# Side-chain swaps in a minibinder against a DUF1540 protein

The target was a DUF1540 domain-containing protein from Candidatus Firestonebacteria.

Target sequence: MIRKEKSQDRCKDLAGSIVKACKVESCSFNRNSRCHALAITIGDGSRPRCDTFVQEKAEGGIETETVVGACKVASCGHNKNLICKANFIDIIFRNKYPHCNTFQTKYLLKV

Starting binder: NLSRKRRARLAKRQYLKYVKDLEEILKSIDDKKLRRNVKVRIRYFEKKAKQVTSEEDVKHVEIFYNIVVVAVQ

Folding the sequences together gives this model.
Amino acid sequence: MIRKEKSQDRCKDLAGSIVKACKVESCSFNRNSRCHALAITIGDGSRPRCDTFVQEKAEGGIETETVVGACKVASCGHNKNLICKANFIDIIFRNKYPHCNTFQTKYLLKV
Amino acid sequence: NLSRKRRARLAKRQYLKYVKDLEEILKSIDDKKLRRNVKVRIRYFEKKAKQVTSEEDVKHVEIFYNIVVVAVQ
């Protein structure tokens, strides 16, 4: 019986969510529409924007799935105490900056 | 008031301690790609340090710190 503990599984336990896809090919962590950062953070300025976006020429990234670290977007229904509880998120380029496309406001305007 | 100012100062010290501890962990990371990944994030947290005023800010860097600790084991 192999008794290997994968650090990536433990990272997922701490984070709660993963980045399934990222369409922001200009990011140094992006490879083939996937994020390869260890973790991202979201919500600088309280908007659902990826704070980890970097346009430096770097051979950054790792082979494991990127986890979602802290998210400051308290208005998102997936946010529980800075932890994203969505099964996964997608990042898209919107208004010239990477945005969490999984954002869903927990406040609905009644019609 | 003084209580709110003391909590903000404490938060900034706790935040900077996490940043310092991340810098020490960085020195022990052998994987070049992981090391660069962590270094870029340390740079981000350092830039934000001047804006730290709350326990939420501390939790922000703390969550990343805990992920790094697990990742390097």

All structures and binding outcomes described here were computed, not measured.

## 1. Asparagine in place of Arg36

Grafting asparagine in place of Arg36 onto the starting binder, the first reference, loosened its predicted grip. The arginine, on helix 2, had only grazed the target's Ala58, Glu59 and Gly60. Asparagine hydrogen-bonded to the backbone of that glutamate, but the binder's Ile67 lost its packing on target Leu14. The new bond apparently offered too little in return.

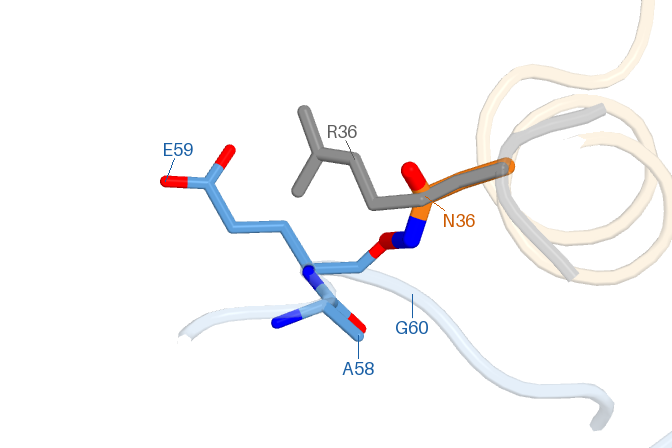
Asparagine (orange) in place of Arg36 (gray), with the target's Ala58, Glu59 and Gly60 (blue). Each close-up shows one of several predicted models, with close polar atoms joined by dashes; the discussion ignores those that don't recur across predictions.

## 2. Valine in place of Ile63

The variant with valine in place of Ile63 was predicted to bind about as well as the reference. The shorter helix 3 side chain still packed on the target's Gly69 and Ala70 but no longer reached Ile83. Elsewhere, the binder's Leu34 and Ile67 gave up some packing, while its His60 gained a hydrogen bond to the backbone of target Ile42, perhaps evening things out.

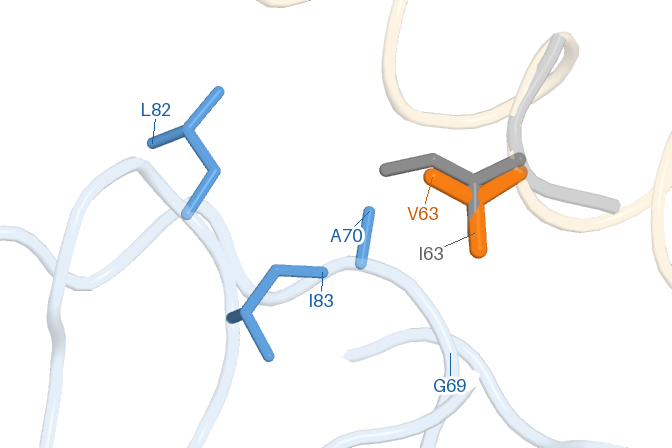
Valine in place of Ile63, with the target's Gly69, Ala70, Leu82 and Ile83.

## 3. Serine in place of Asn37

For predicted binding, serine in place of Asn37 was inconsequential. This helix 2 residue stopped packing on the target's Ala37 and Leu38, yet kept its contact with Phe29 and its hydrogen bond to the Leu38 backbone. The binder's Lys33 also picked up a backbone hydrogen bond with target Gly61 and a salt bridge with Glu63. A small polar group seemed sufficient here.

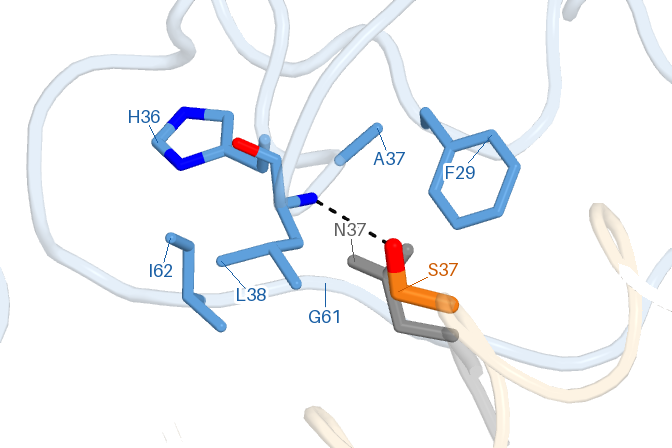
Serine in place of Asn37, with target residues including Phe29, Ala37 and Leu38.

## 4. Tyrosine in place of Arg36

What tyrosine in place of Arg36 did was boost predicted binding. Where arginine had skimmed a target loop, the ring packed against the target's Phe29, Lys57 and Gly60, and the residue hydrogen-bonded to target Glu56. The binder's Val40 gained contact with target Val54, although its Leu34 came off target Leu38. A broad ring with a polar tip probably suited this mixed surface better than arginine or asparagine had. This design became the reference.

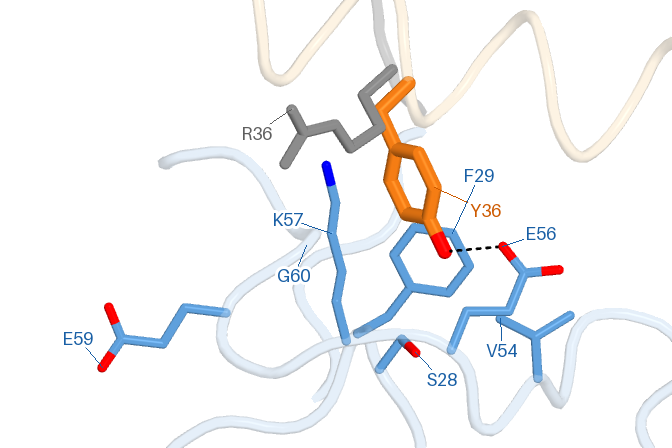
Tyrosine in place of Arg36, with target residues including Phe29, Glu56, Lys57 and Gly60.

## 5. Isoleucine in place of Asn66

Introducing isoleucine in place of Asn66 weakened the reference's predicted hold severely. The asparagine, on helix 3, had made only marginal contact with the target's Leu14. A hydrophobic neighbour for that leucine might have seemed reasonable, but the modelling could no longer place the binder with confidence. No reliable contacts remained to explain the result.

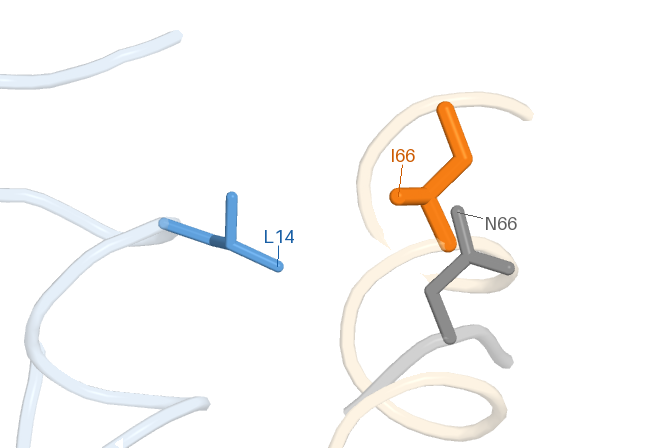
Isoleucine in place of Asn66, with the target's Leu14.

## 6. Histidine in place of Arg43

The design with histidine in place of Arg43 was expected to bind worse than the reference. From helix 2, arginine had formed a salt bridge with the target's Glu56, whereas the shorter, mostly neutral histidine found no consistent partner. The binder's Tyr36 and Val40 also lost packing on target Lys57 and Val54, respectively. New polar contacts from the binder's Tyr36 and Arg41 did not make up the difference, suggesting that the long cation mattered.

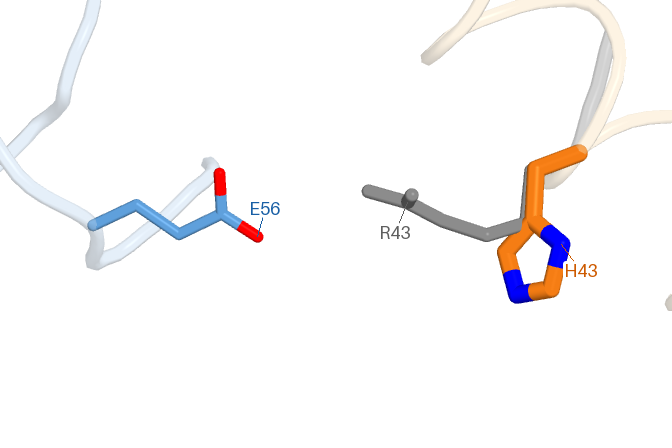
Histidine in place of Arg43, with the target's Glu56.

## 7. Leucine in place of Val68

In the computed complex, leucine in place of Val68 was harmful to binding. This helix 3 position went from brushing the target's Leu38 to packing against it, and the binder's Leu34 regained that same partner. On helix 2, however, Tyr36 shifted from target Lys57 to Ser28, Val40 left target Val54, and Arg41 lost its hydrogen bond to target Thr41. The extra bulk may have altered how the binder sat.

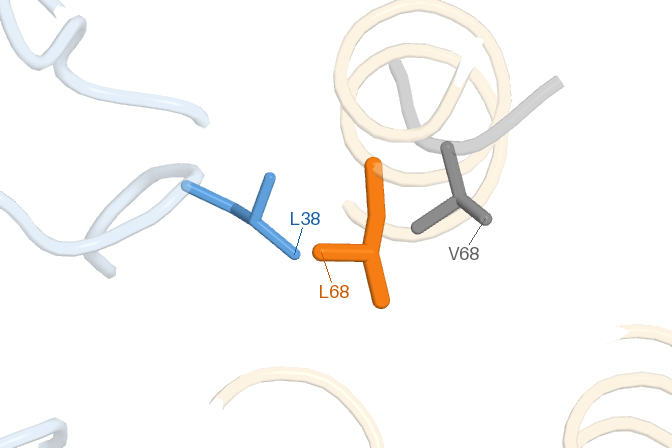
Leucine in place of Val68, with the target's Leu38.

## 8. Methionine in place of Val68

The effect of methionine in place of Val68 was to reduce predicted binding. Like leucine, it packed on the target's Leu38, and the same helix 2 contacts with target Lys57, Val54 and Thr41 disappeared. Added packing elsewhere, including the binder's Ile63 on target Leu82, did not compensate. Since even a flexible chain repeated the pattern, size was a likelier problem than shape, and valine stayed.

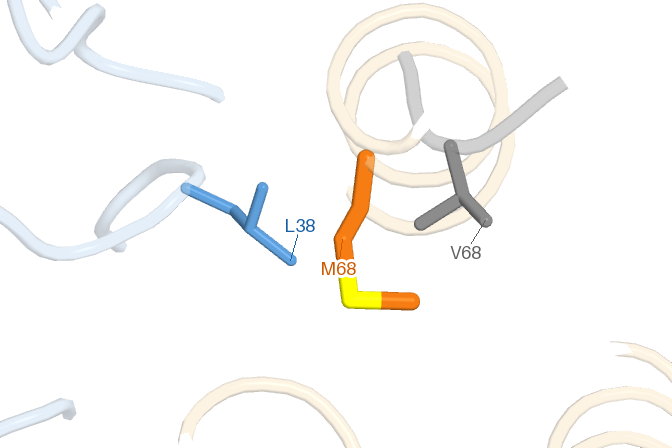
Methionine in place of Val68, with the target's Leu38.

## 9. Phenylalanine in place of Leu34

Putting phenylalanine in place of Leu34 left the reference's modelled grip essentially unchanged. Both side chains reached from helix 2 to the target's Ile62, and the only gain was the binder's Ile67 packing on target Cys11. The ring found no additional partner, so either hydrophobic residue seemed to do the job.

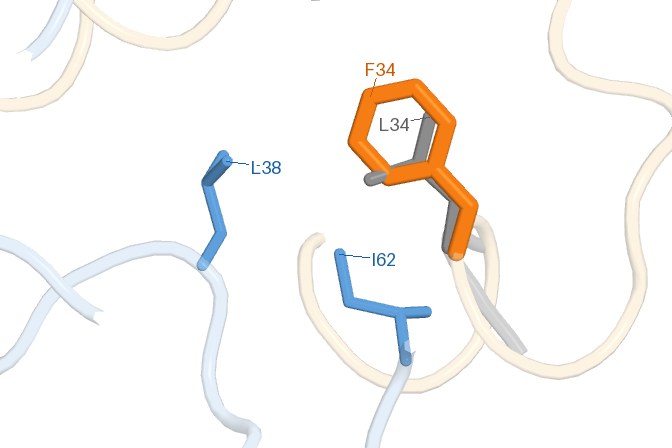
Phenylalanine in place of Leu34, with the target's Leu38 and Ile62.

## 10. Glutamate in place of Lys59

With glutamate in place of Lys59, the binder was predicted to hold the target about equally well. Either residue lay against the target's Leu82 from helix 3, presumably through its methylene groups, which would explain why reversing the charge mattered so little. The binder's Ile63 and Phe64 gained packing on target Leu82 and Leu38, respectively, without a clear benefit.

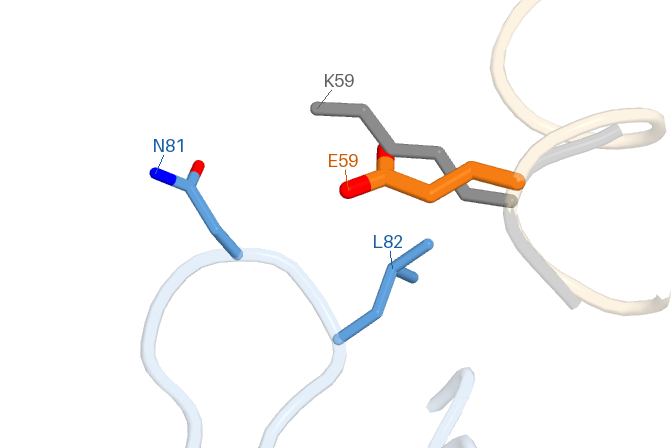
Glutamate in place of Lys59, with the target's Asn81 and Leu82.

## 11. Aspartate in place of His60

As far as computed binding went, aspartate in place of His60 made little difference. It kept this helix 3 position's packing on the target's Ala70 and Lys72, adding a salt bridge to the lysine and a hydrogen bond to target Thr41. Meanwhile, the binder's Arg41 lost its bond to the backbone of target Asp51. That loss, or the cost of stripping water from a carboxylate, may have offset the gains.

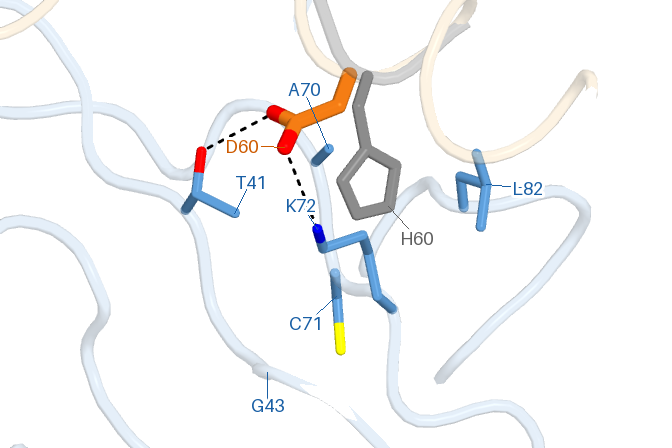
Aspartate in place of His60, with target residues including Thr41, Ala70 and Lys72.

## 12. Histidine in place of Arg41

What came of histidine in place of Arg41 was stronger predicted binding. Arginine had stretched from helix 2 to hydrogen-bond with the target's Thr41 and Asp51 backbone and to pack on Thr52. Histidine instead packed on target Leu38 and hydrogen-bonded to the backbone of Ala39.

The binder's Leu34 returned to target Leu38 and its Tyr36 engaged target Ser28, while packing on target Lys57, Asp51 and Leu82 was lost. A compact ring that could both cover a leucine and satisfy a backbone group was plausibly the better fit. This design, carrying Tyr36 and His41, became the reference.

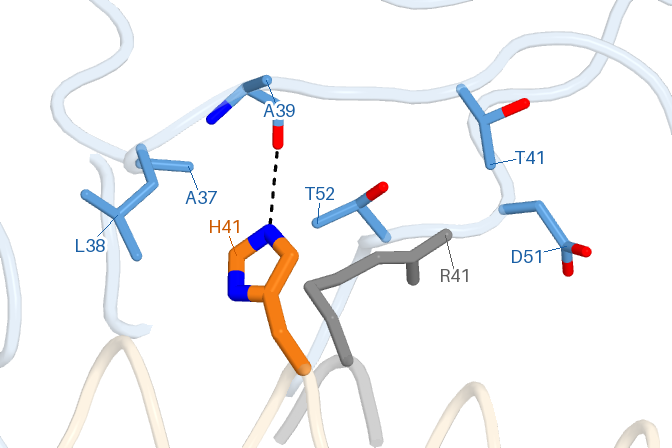
Histidine in place of Arg41, with target residues including Leu38, Ala39, Thr41, Asp51 and Thr52.

## 13. Alanine in place of Val72

Grafting alanine in place of Val72 onto the new reference left its predicted grip about the same. At the end of helix 3, a methyl group was enough to keep contact with the target's Leu38. The binder's Tyr36 stopped packing on target Glu56, at no evident cost. Valine's branches therefore appeared dispensable.

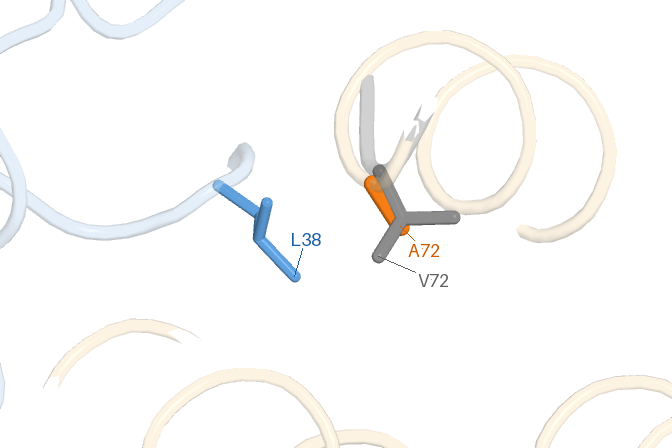
Alanine in place of Val72, with the target's Leu38.

## 14. Arginine in place of Tyr36

The variant with arginine in place of Tyr36, restoring the original residue, bound worse in the predictions. Arginine kept a hydrogen bond to the target's Ser28, formed a salt bridge with its Glu56 and lay against its Glu59. However, the ring's packing on target Ser28, Phe29, Glu56, Ala58 and Gly60 was gone, as was the bond from the binder's Asn37 to the target's Gly60 backbone. Together with the asparagine result, this suggested that polar contacts could not replace the aromatic surface.

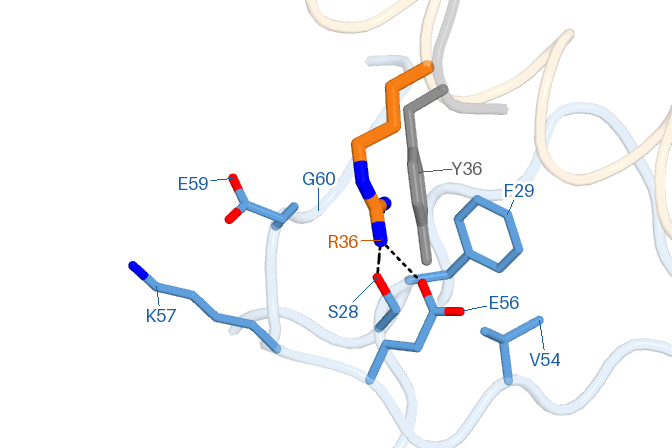
Arginine in place of Tyr36, with target residues including Ser28, Phe29, Glu56, Glu59 and Gly60.

## 15. Tyrosine in place of Phe64

For modelled binding, tyrosine in place of Phe64 was neutral. The helix 3 ring stayed against the target's Ala39, Ile40, Thr41 and Gly69, and gained a hydrogen bond to Thr52, while the binder's Asp57 lost packing on target Lys72. The shared ring probably did most of the work, with the hydroxyl merely accommodated.

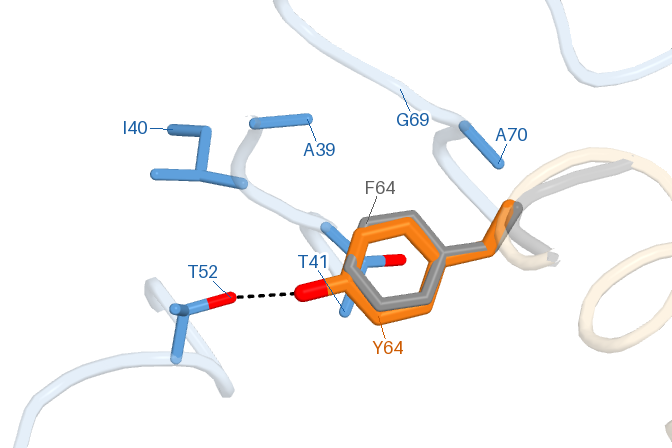
Tyrosine in place of Phe64, with target residues including Ala39, Ile40, Thr41, Thr52 and Gly69.

## 16. Phenylalanine in place of Val72

What phenylalanine in place of Val72 did was lower the expected affinity. The ring gave up valine's contact with the target's Leu38 and only grazed target Ile2. The binder's Leu34 also left Leu38, and its Tyr36 lost the hydrogen bond to target Ser28, though its Tyr44 gained contacts with target Asp51. Given that alanine had been tolerated, the ring was probably too large to settle beside the leucine.

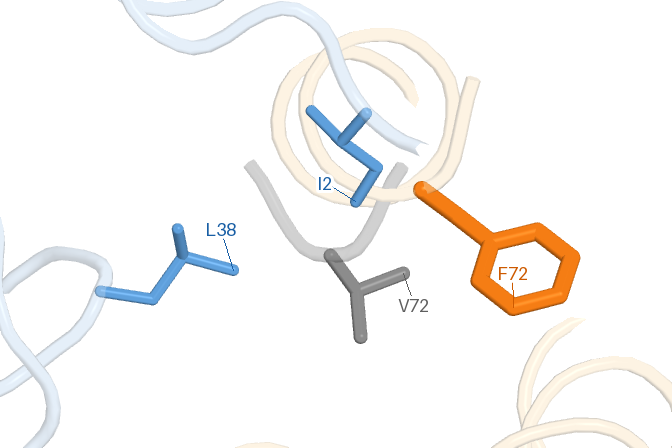
Phenylalanine in place of Val72, with the target's Ile2 and Leu38.

## 17. Glutamate in place of Phe64

Placing glutamate in place of Phe64 loosened the reference's predicted grip drastically. All the ring's packing on the target's Ala39, Ile40, Thr41 and Gly69 vanished, leaving a hydrogen bond to Thr41. The binder's Val40 also left target Val54, and its Lys47 lost a salt bridge with target Asp51, which Tyr44 of the binder now contacted. Tyrosine had preserved the ring at no cost, so the likely damage came from uncovering a largely nonpolar patch and bringing a charge to it.

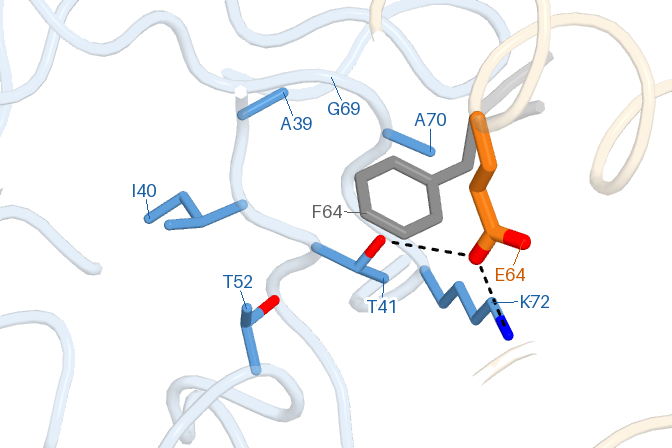
Glutamate in place of Phe64, with target residues including Ala39, Ile40, Thr41 and Gly69.

## 18. Glutamine in place of Glu56

The design with glutamine in place of the binder's Glu56 was predicted to bind about as well as the reference. This helix 3 residue went from skimming the target's Leu82 to packing on it, while the binder's Val70 lost contact with target Leu14. Its charge seemed unimportant, and glutamate stayed.

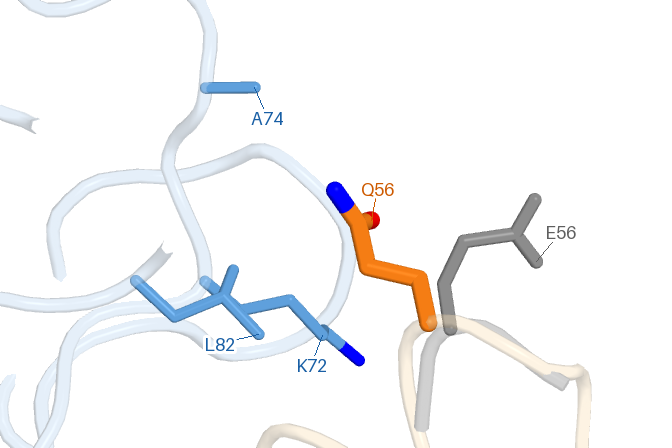
Glutamine in place of the binder's Glu56, with the target's Lys72, Ala74 and Leu82.

## What this target wants from a binder

The best design was that of trial 12, with tyrosine in place of Arg36 and histidine in place of Arg41. It had a confidently modelled interface and was predicted to bind far better than the starting binder.

Final binder: NLSRKRRARLAKRQYLKYVKDLEEILKSIDDKKLRYNVKVHIRYFEKKAKQVTSEEDVKHVEIFYNIVVVAVQ

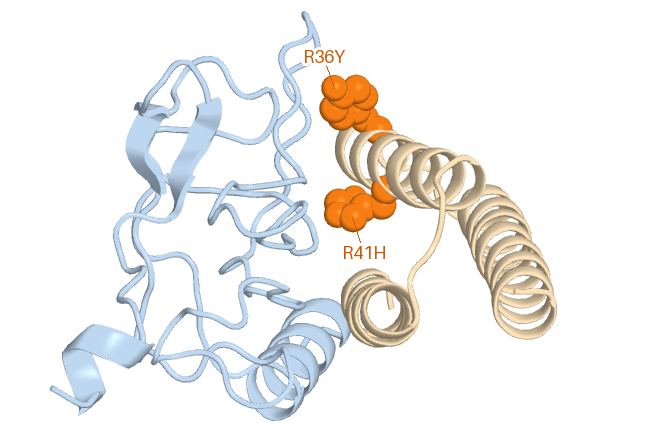
The final complex, with the target in pale blue, the binder in pale orange, and the binder's Tyr36 and His41 side chains as orange spheres.

On helix 2, the predictions favored rings that combined packing with hydrogen bonding: tyrosine at 36, against the target's Ser28, Phe29 and Glu56, and histidine at 41, against its Leu38 and Ala39. They also favored arginine at 43, within reach of target Glu56. On helix 3, position 64 called for an aromatic ring, phenylalanine or tyrosine, over target Ala39 to Thr41 and Gly69. The binder's Val40, Ile67 and Val70 supplied further nonpolar packing, but were never swapped.

Binder positions 34, 37, 56, 59, 60 and 63 each tolerated the alternative tried. Near the target's Leu38, the predictions favored small side chains at the end of helix 3: valine at 68, and valine or alanine at 72. They argued against more bulk at either site, and most strongly against glutamate at 64 and isoleucine at 66. An added hydrogen bond or salt bridge was not enough by itself to improve predicted binding, particularly where it came at the expense of an aromatic ring.